The binder covered a patch of the DUF7793 domain-containing protein from the Terrabacteria group made up of a helix, a neighbouring short strand and the loops around them, a surface of mixed hydrophobic and charged side chains. The binder was an antibody Fv, and each trial made one substitution in the baseline, the best design up to that point. All structures and effects on binding were computed, not measured.

Target sequence: MSGDRSEVVTPRFRMWLRPDGIVHLVWNQGVSIVLEDAVASHSAMMALTGGVRAPLLVDAHDSRPQDRATRLHFVERSDLVSAVALIVNTPLGRTMGKLFLNVSEPVAPTRLFGDDASAITWLQEFVRRAPDGDP

Starting Fv: VH: QVQLVQSGAEVKKPGSSVKVSCKASGGTSGTHFVHWVRQAPGQGLEWMGIILTAYGITYYNQRFKGRVTITADESTSTAYMELSSLRSEDTAVYYCARRDYSDDEDLLLIVWGQGTLVTVSS VL: DIVMTQTPLSLSVTPGQPASISCRSSQSVDESYLNTELHWYLQKPGQSPQLLIYEVSNRASGVPDRFSGSGSGTDFTLKISRVEAEDVGVYYCMQELGVVKTFGQGTKLEIK

Modelled complex:
Amino acid sequence: MSGDRSEVVTPRFRMWLRPDGIVHLVWNQGVSIVLEDAVASHSAMMALTGGVRAPLLVDAHDSRPQDRATRLHFVERSDLVSAVALIVNTPLGRTMGKLFLNVSEPVAPTRLFGDDASAITWLQEFVRRAPDGDP
Amino acid sequence: QVQLVQSGAEVKKPGSSVKVSCKASGGTSGTHFVHWVRQAPGQGLEWMGIILTAYGITYYNQRFKGRVTITADESTSTAYMELSSLRSEDTAVYYCARRDYSDDEDLLLIVWGQGTLVTVSS
Amino acid sequence: DIVMTQTPLSLSVTPGQPASISCRSSQSVDESYLNTELHWYLQKPGQSPQLLIYEVSNRASGVPDRFSGSGSGTDFTLKISRVEAEDVGVYYCMQELGVVKTFGQGTKLEIK
Repeated sequence: MSGDRSEVVTPRFRMWLRPDGIVHLVWNQGVSIVLEDAVASHSAMMALTGGVRAPLLVDAHDSRPQDRATRLHFVERSDLVSAVALIVNTPLGRTMGKLFLNVSEPVAPTRLFGDDASAITWLQEFVRRAPDGDP
Repeated sequence: QVQLVQSGAEVKKPGSSVKVSCKASGGTSGTHFVHWVRQAPGQGLEWMGIILTAYGITYYNQRFKGRVTITADESTSTAYMELSSLRSEDTAVYYCARRDYSDDEDLLLIVWGQGTLVTVSS
Repeated sequence: DIVMTQTPLSLSVTPGQPASISCRSSQSVDESYLNTELHWYLQKPGQSPQLLIYEVSNRASGVPDRFSGSGSGTDFTLKISRVEAEDVGVYYCMQELGVVKTFGQGTKLEIK
């Protein structure tokens, strides 16, 4: 019968909605992210969350810099995310992540992490309940 | 093992520009982060900026107020630093430095050029 | 910018004796989410700087085990358990918390 679709898998990335409400995006090894990839990943996130803003955990194996159009697309689509955690577990990846943050200046809270556990702990502060107003 | 060889010493007048080159040899090809650092006589180290070579993405220390331009030519494995509107306070040794790494390890080995003395005097 | 303050600025040590150099940052460079990007460089007389210690406590390739680094937050220390003649030069700490790197003002080590 119909399975619960909580995961999007493509030749370039895997994305799923975690039970805690965090969206986890893993780019496949060897992928250099381009504008089409940014659009595809945002469409996948819309499908997984139904348009509700959610925290995003990003793990990229190839951290080559993105062109300007790709960076602008990620920044302009900050309406999809409540916060972003980027996993950077090599010195090269950390330098690239820091340069990205200084050049792109994303609107949503965005931070670099050396491991998934720390990232998830931080992102859980941004998991919000359905919009039901102030308690 | 990568080696960084810089252009030779220069003597410049105030108000002019200088362009220092930094050629890489013996290391891995491709894109790299190249840093520029200067050291005035008897003083400490001052970071000037960074370039990601193949993409030309740069970031500069704001203390230089746009006087620094860093570029790269991937066809010759050479990075350049240009400092304009020179003043006597710009007299310094200018270093390039970059990270290098082994595919078998995540350990980075930072390599420095030999330095280029730029003297600014009338 | 993050200001890095080293003490002492000059150090004269009898060979075989220990040495200790302090580096203090104007704000924490210890990031709970990342490895602490605090490094130490040695500039020997007439030479370019060389990486000595990276990420607080890791020795760079070829660095003798008499060199050690420690610290967290705003306070970091480089120690030399037994100073040797080849250790003379100027020691710099450097932070990489953001894209902008800043160095300490340096500590000159001389043999007494």

Heavy- and light-chain residues carry the prefixes H: and L:, and unprefixed residues belong to the target. Numbering is sequential along each chain and follows no antibody scheme.

## Trial 1: L:Gly98Tyr

Binding with L:Gly98Tyr was predicted to worsen. The substitution put a large aromatic ring into CDR-L3 and removed glycine's backbone freedom. Neither the starting design nor the variant settled into a reliable position on the target, so no contacts could explain the result. The starting design remained the baseline.

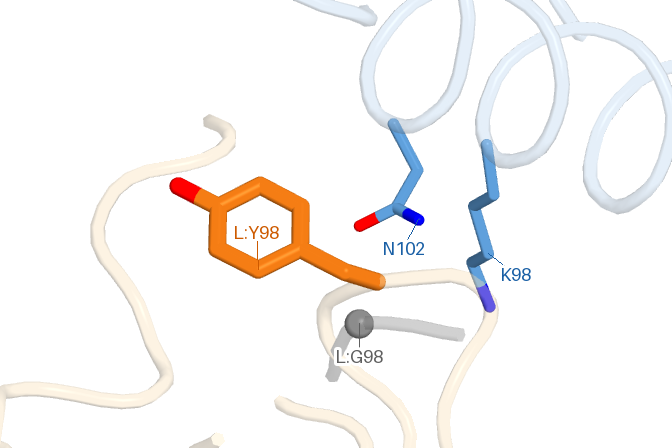
L:Gly98Tyr, with the old residue in gray, the new side chain in orange, and target residues Lys98 and Asn102 in blue. Dashes in these pictures mark polar contacts in a single prediction; only those that persist from model to model count as bonds in the text.

## Trial 2: H:Ile57Thr

Carrying H:Ile57Thr, the modelled complex appeared less stable than the baseline. Threonine kept the branched shape of this CDR-H2 residue but was smaller and more polar. The loss of hydrophobic surface may have mattered, though the docking was too uncertain to tell. Isoleucine stayed.

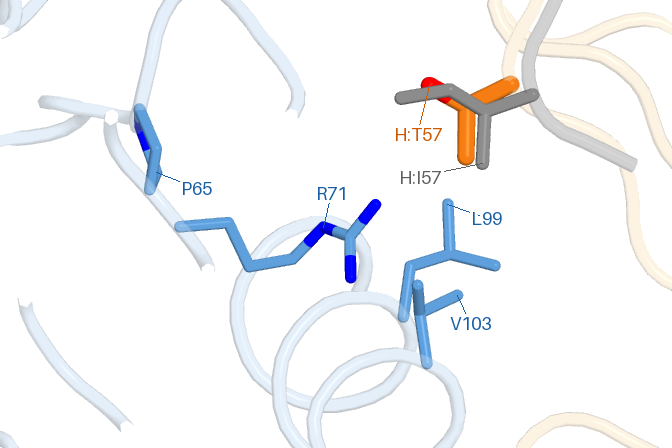
H:Ile57Thr, shown with target residues Pro65, Arg71, Leu99 and Val103.

## Trial 3: L:Glu37Trp

The L:Glu37Trp variant was expected to bind more weakly than the baseline. It exchanged a negative charge in CDR-L1 for a bulky indole. With no dependable placement for either design, the effects of charge and size could not be separated, and glutamate was retained.

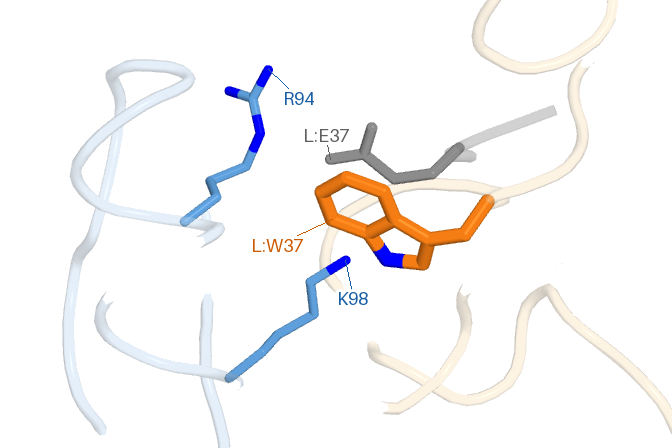
L:Glu37Trp, shown with target residues Arg94 and Lys98.

## Trial 4: L:Val99Thr

Predicted binding worsened with L:Val99Thr. Replacing a methyl group with a hydroxyl made this CDR-L3 position more polar at nearly the same size. The Fv still lacked a well-defined orientation, so the cause remained open, and the substitution was dropped.

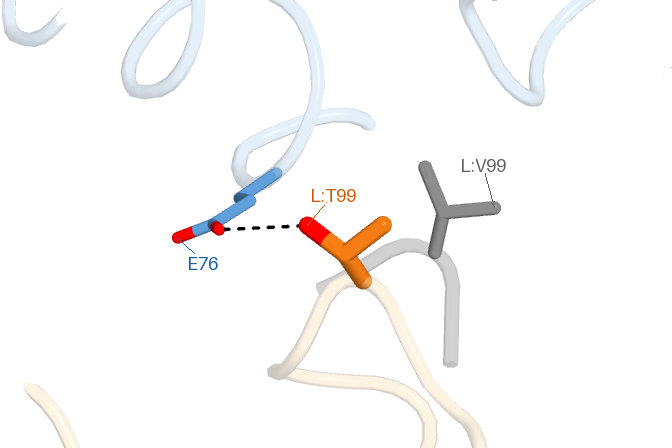
L:Val99Thr and target residue Glu76, with the old binder superimposed on the new pose.

## Trial 5: H:Tyr55Val

With H:Tyr55Val, the computed complex appeared more stable than the baseline. Where the tyrosine version had no trustworthy placement, the Fv now took up a defined one. H:Val55, in CDR-H2, made a main-chain hydrogen bond with the backbone of Arg68 and rested against the helical residue Arg71.

That hydrogen bond did not involve the valine side chain, so a plausible reading was that removing the large ring let the loop approach the target. This variant became the baseline.

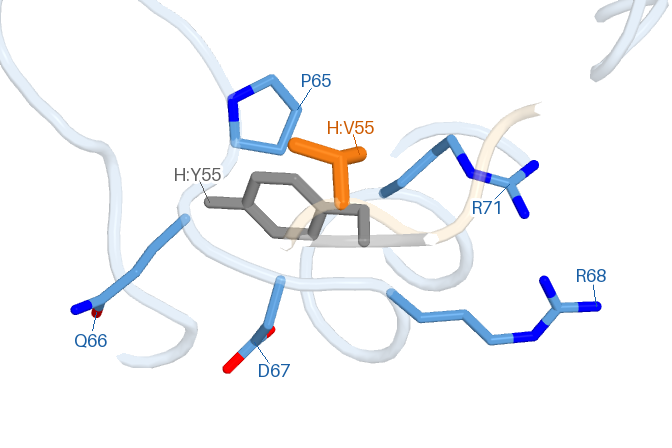
H:Tyr55Val with target residues Pro65 to Arg68 and Arg71, the old binder overlaid on the new pose.

## Trial 6: L:Glu55Ser

The L:Glu55Ser variant was expected to bind far more weakly than the baseline. L:Glu55, in CDR-L2, had formed a salt bridge with Arg94, and with serine there the Fv could no longer be placed reliably. A short, neutral side chain could not replace that ion pair, which suggested that the charge helped to orient this particular baseline. Glutamate was kept.

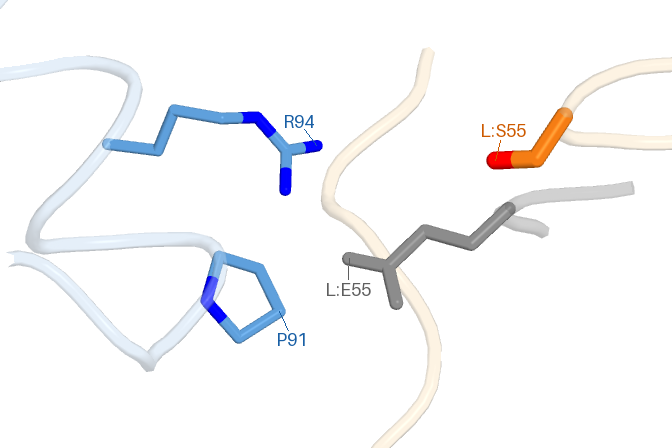
L:Glu55Ser, shown with target residues Pro91 and Arg94.

## Trial 7: L:Tyr33Asp

Binding with L:Tyr33Asp was predicted to improve. In CDR-L1, the tyrosine had lain against Arg111, Phe113 and Ser118, with a hydrogen bond between its backbone and that of Gly114. Aspartate sat against Phe113, Gly114 and Ser118 and hydrogen-bonded to the backbone of Gly114 and Asp115. A short carboxylate suits the exposed amides of a loop, and this probably outweighed the nearby negative charge of Asp115.

Elsewhere, H:Thr31 met Leu92, H:Tyr101 met Pro91, and Arg94 changed its salt-bridge partner from L:Glu55 to L:Glu31. The bridge from L:Glu55 was therefore dispensable in this arrangement. L:Tyr33Asp joined H:Tyr55Val in the baseline.

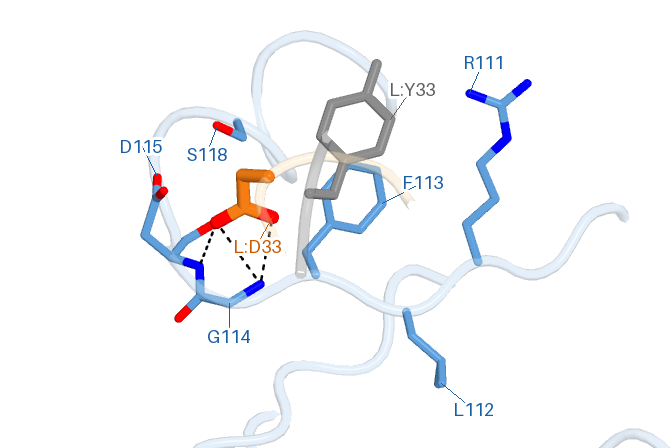
L:Tyr33Asp, shown with target residues Arg111 to Asp115 and Ser118.

## Trial 8: L:Leu97Pro

Carrying L:Leu97Pro, the modelled complex appeared much less stable than the baseline. The CDR-L3 leucine had only grazed Lys98, yet proline left the Fv without a credible docking. So slight a contact hardly accounted for so large a loss. More likely proline, which restricts the backbone and lacks an amide hydrogen, disturbed the shape of the loop. Leucine stayed.

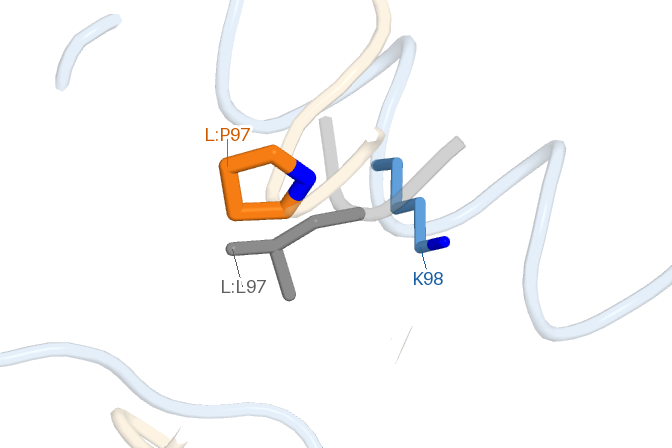
L:Leu97Pro, shown with target residue Lys98.

## Trial 9: H:Asp103Ile

The H:Asp103Ile variant was expected to bind about as tightly as the baseline. Neither residue made a lasting contact with the target from this CDR-H3 position, which would explain why such different side chains were tolerated. The contact between H:Thr31 and Leu92 disappeared at no evident cost. The substitution was not carried forward.

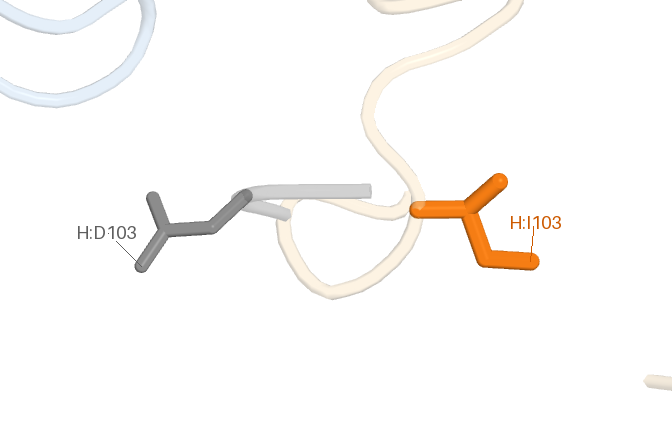
H:Asp103Ile, with the old binder superimposed on the new pose and no target residue near enough to draw.

## Trial 10: H:Glu105Gly

Predicted binding improved with H:Glu105Gly. The glutamate, also in CDR-H3, had found no consistent partner on the target, whereas glycine formed a main-chain hydrogen bond with the backbone of Leu92, near the start of the helix. Losing the side chain probably gave the loop the room or flexibility to come close.

Packing shifted along the helix too. H:Leu52 gained contact with Met96 and H:Tyr59 with Val103, while H:Phe33 and L:Val99 left Leu99. The benefit may have owed something to this resettling, and the substitution entered the baseline.

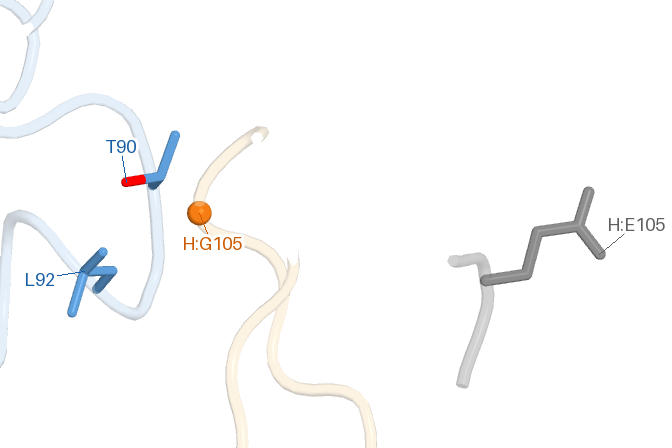
H:Glu105Gly with target residues Thr90 and Leu92, the old binder overlaid on the new pose.

## Trial 11: L:Glu37Asp

With L:Glu37Asp, the computed complex appeared less stable than the baseline. L:Glu37 had lain along Arg94 and formed salt bridges with it and with Lys98. Aspartate, shorter by a methylene, held only Lys98. Elsewhere in CDR-L1, L:Glu31 lost its bridge to Arg94, L:Ser32 its hydrogen bond to the Leu112 backbone, and L:Asp33 its packing against Gly114.

L:Glu55 regained Arg94 and H:Val55 touched Gln66, but these gains did not compensate. Taken with the earlier tryptophan result, this suggested that the position needed both negative charge and reach. Glutamate was retained.

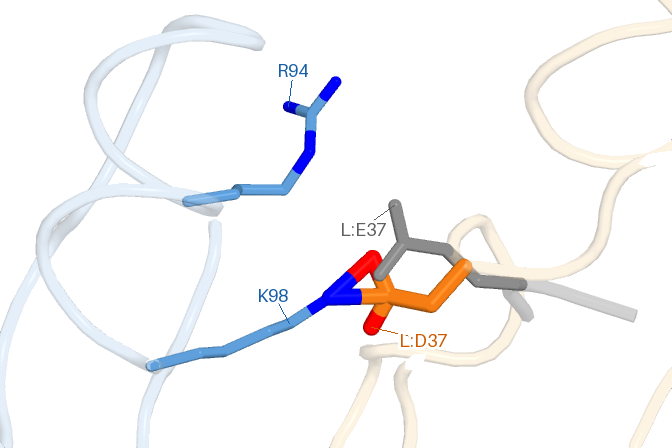
L:Glu37Asp, shown with target residues Arg94 and Lys98.

## Trial 12: L:Leu34Pro

The L:Leu34Pro variant was expected to bind more weakly than the baseline. This CDR-L1 leucine had nestled between helix and strand, among Val88, Arg94, Leu112, Phe113 and Gly114. Proline merely brushed Arg94 and Gly114. L:Glu31 also lost its hold on Arg94 and Leu112, and L:Ser32 its hydrogen bond to Leu112, although L:Val99 returned to Leu99. Proline seemed both to underfill the site and to unsettle its neighbours, and the baseline was unchanged.

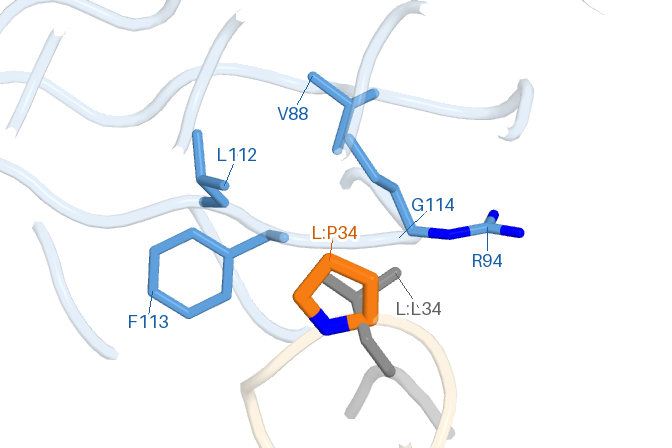
L:Leu34Pro, shown with target residues Val88, Arg94, Leu112, Phe113 and Gly114.

## Trial 13: L:Leu34Arg

Binding with L:Leu34Arg was predicted to worsen sharply. Leucine's close fit gave way to a model with no reliable placement at all. Arginine would have brought a long, positive side chain into a largely nonpolar site beside Arg94, so crowding and repulsion were both plausible. Together, proline and arginine pointed to a need for a hydrophobic residue of about leucine's size, and leucine stayed.

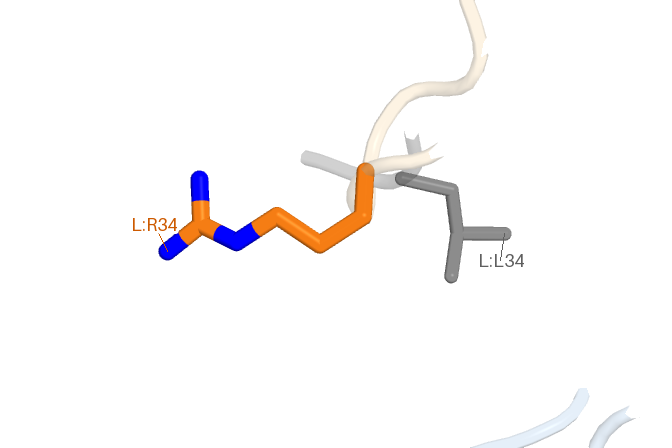
L:Leu34Arg, with the old binder superimposed on the new pose and no target residue within drawing range.

## Trial 14: L:Glu96Ile

Carrying L:Glu96Ile, the modelled complex appeared far less stable than the baseline. L:Glu96, in CDR-L3, had hydrogen-bonded to Lys98 through its own backbone, while isoleucine made no persistent contact. The heavy chain was affected too, as H:Thr31 lost Leu92, H:Phe33 lost Met96 and H:Tyr101 lost Pro91. New contacts from H:Leu107 to Thr95 and L:Val99 to Leu99 did not offset this.

Since the lost hydrogen bond came from the main chain, the effect was probably indirect, perhaps a change in loop shape or the loss of negative charge near Lys98. The substitution was set aside.

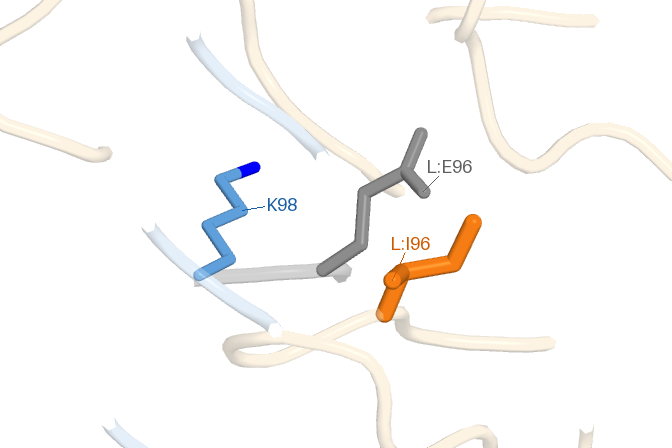
L:Glu96Ile, shown with target residue Lys98.

## The resulting design and its interface

The best design overall was that of trial 10, carrying H:Tyr55Val, L:Tyr33Asp and H:Glu105Gly. It was predicted to bind far better than the starting Fv, although its interface was modelled with only moderate confidence.

Final Fv: VH: QVQLVQSGAEVKKPGSSVKVSCKASGGTSGTHFVHWVRQAPGQGLEWMGIILTAVGITYYNQRFKGRVTITADESTSTAYMELSSLRSEDTAVYYCARRDYSDDGDLLLIVWGQGTLVTVSS VL: DIVMTQTPLSLSVTPGQPASISCRSSQSVDESDLNTELHWYLQKPGQSPQLLIYEVSNRASGVPDRFSGSGSGTDFTLKISRVEAEDVGVYYCMQELGVVKTFGQGTKLEIK

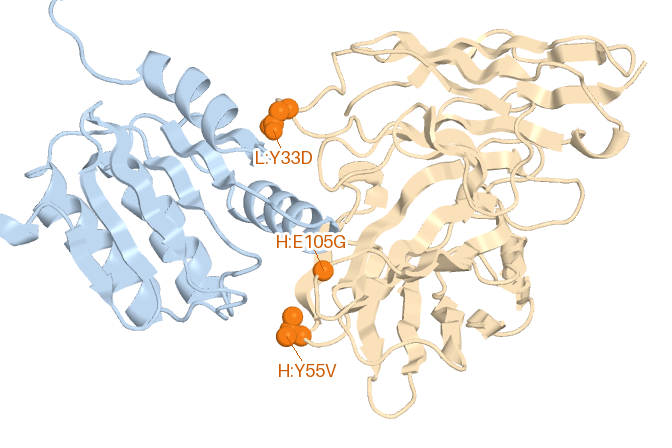
The whole final complex, with the target in pale blue, the binder in pale orange, and H:Tyr55Val, L:Tyr33Asp and H:Glu105Gly marked by orange spheres.

On the light-chain side, the predictions favored an acidic CDR-L1 built around a hydrophobic anchor. L:Leu34 filled the space between helix and strand, L:Glu31 paired with Arg94, and L:Glu37 had the length to reach both Arg94 and Lys98. The small polar side chains of L:Ser32 and L:Asp33 engaged the target backbone at Leu112, Gly114 and Asp115, while the main chains of L:Asn35 and L:Glu96 bonded to Arg94 and Lys98, respectively.

Along the helix, they favored aromatic and aliphatic side chains. H:Tyr101 covered Pro91 and Leu92 and hydrogen-bonded to Thr95, and H:Phe33 spanned Leu92, Thr95 and Met96. H:Leu52 met Met96, H:Ile57 met Leu99, H:Tyr59 met Asn102 and Val103, and L:Val99 met Asn102. Smaller residues were preferred where a loop's backbone approached the target, as with H:Gly105 and H:Val55, though the valine's early contacts were not among those of the final interface.

The predictions argued against proline at L:Leu34 or L:Leu97, positive charge at L:Leu34, a shorter or much bulkier residue at L:Glu37, and the neutral replacements tried at L:Glu55 and L:Glu96. Threonine at H:Ile57 or L:Val99 and tyrosine at L:Gly98 were also disfavored, but were tested only before the Fv had a defined position on the target.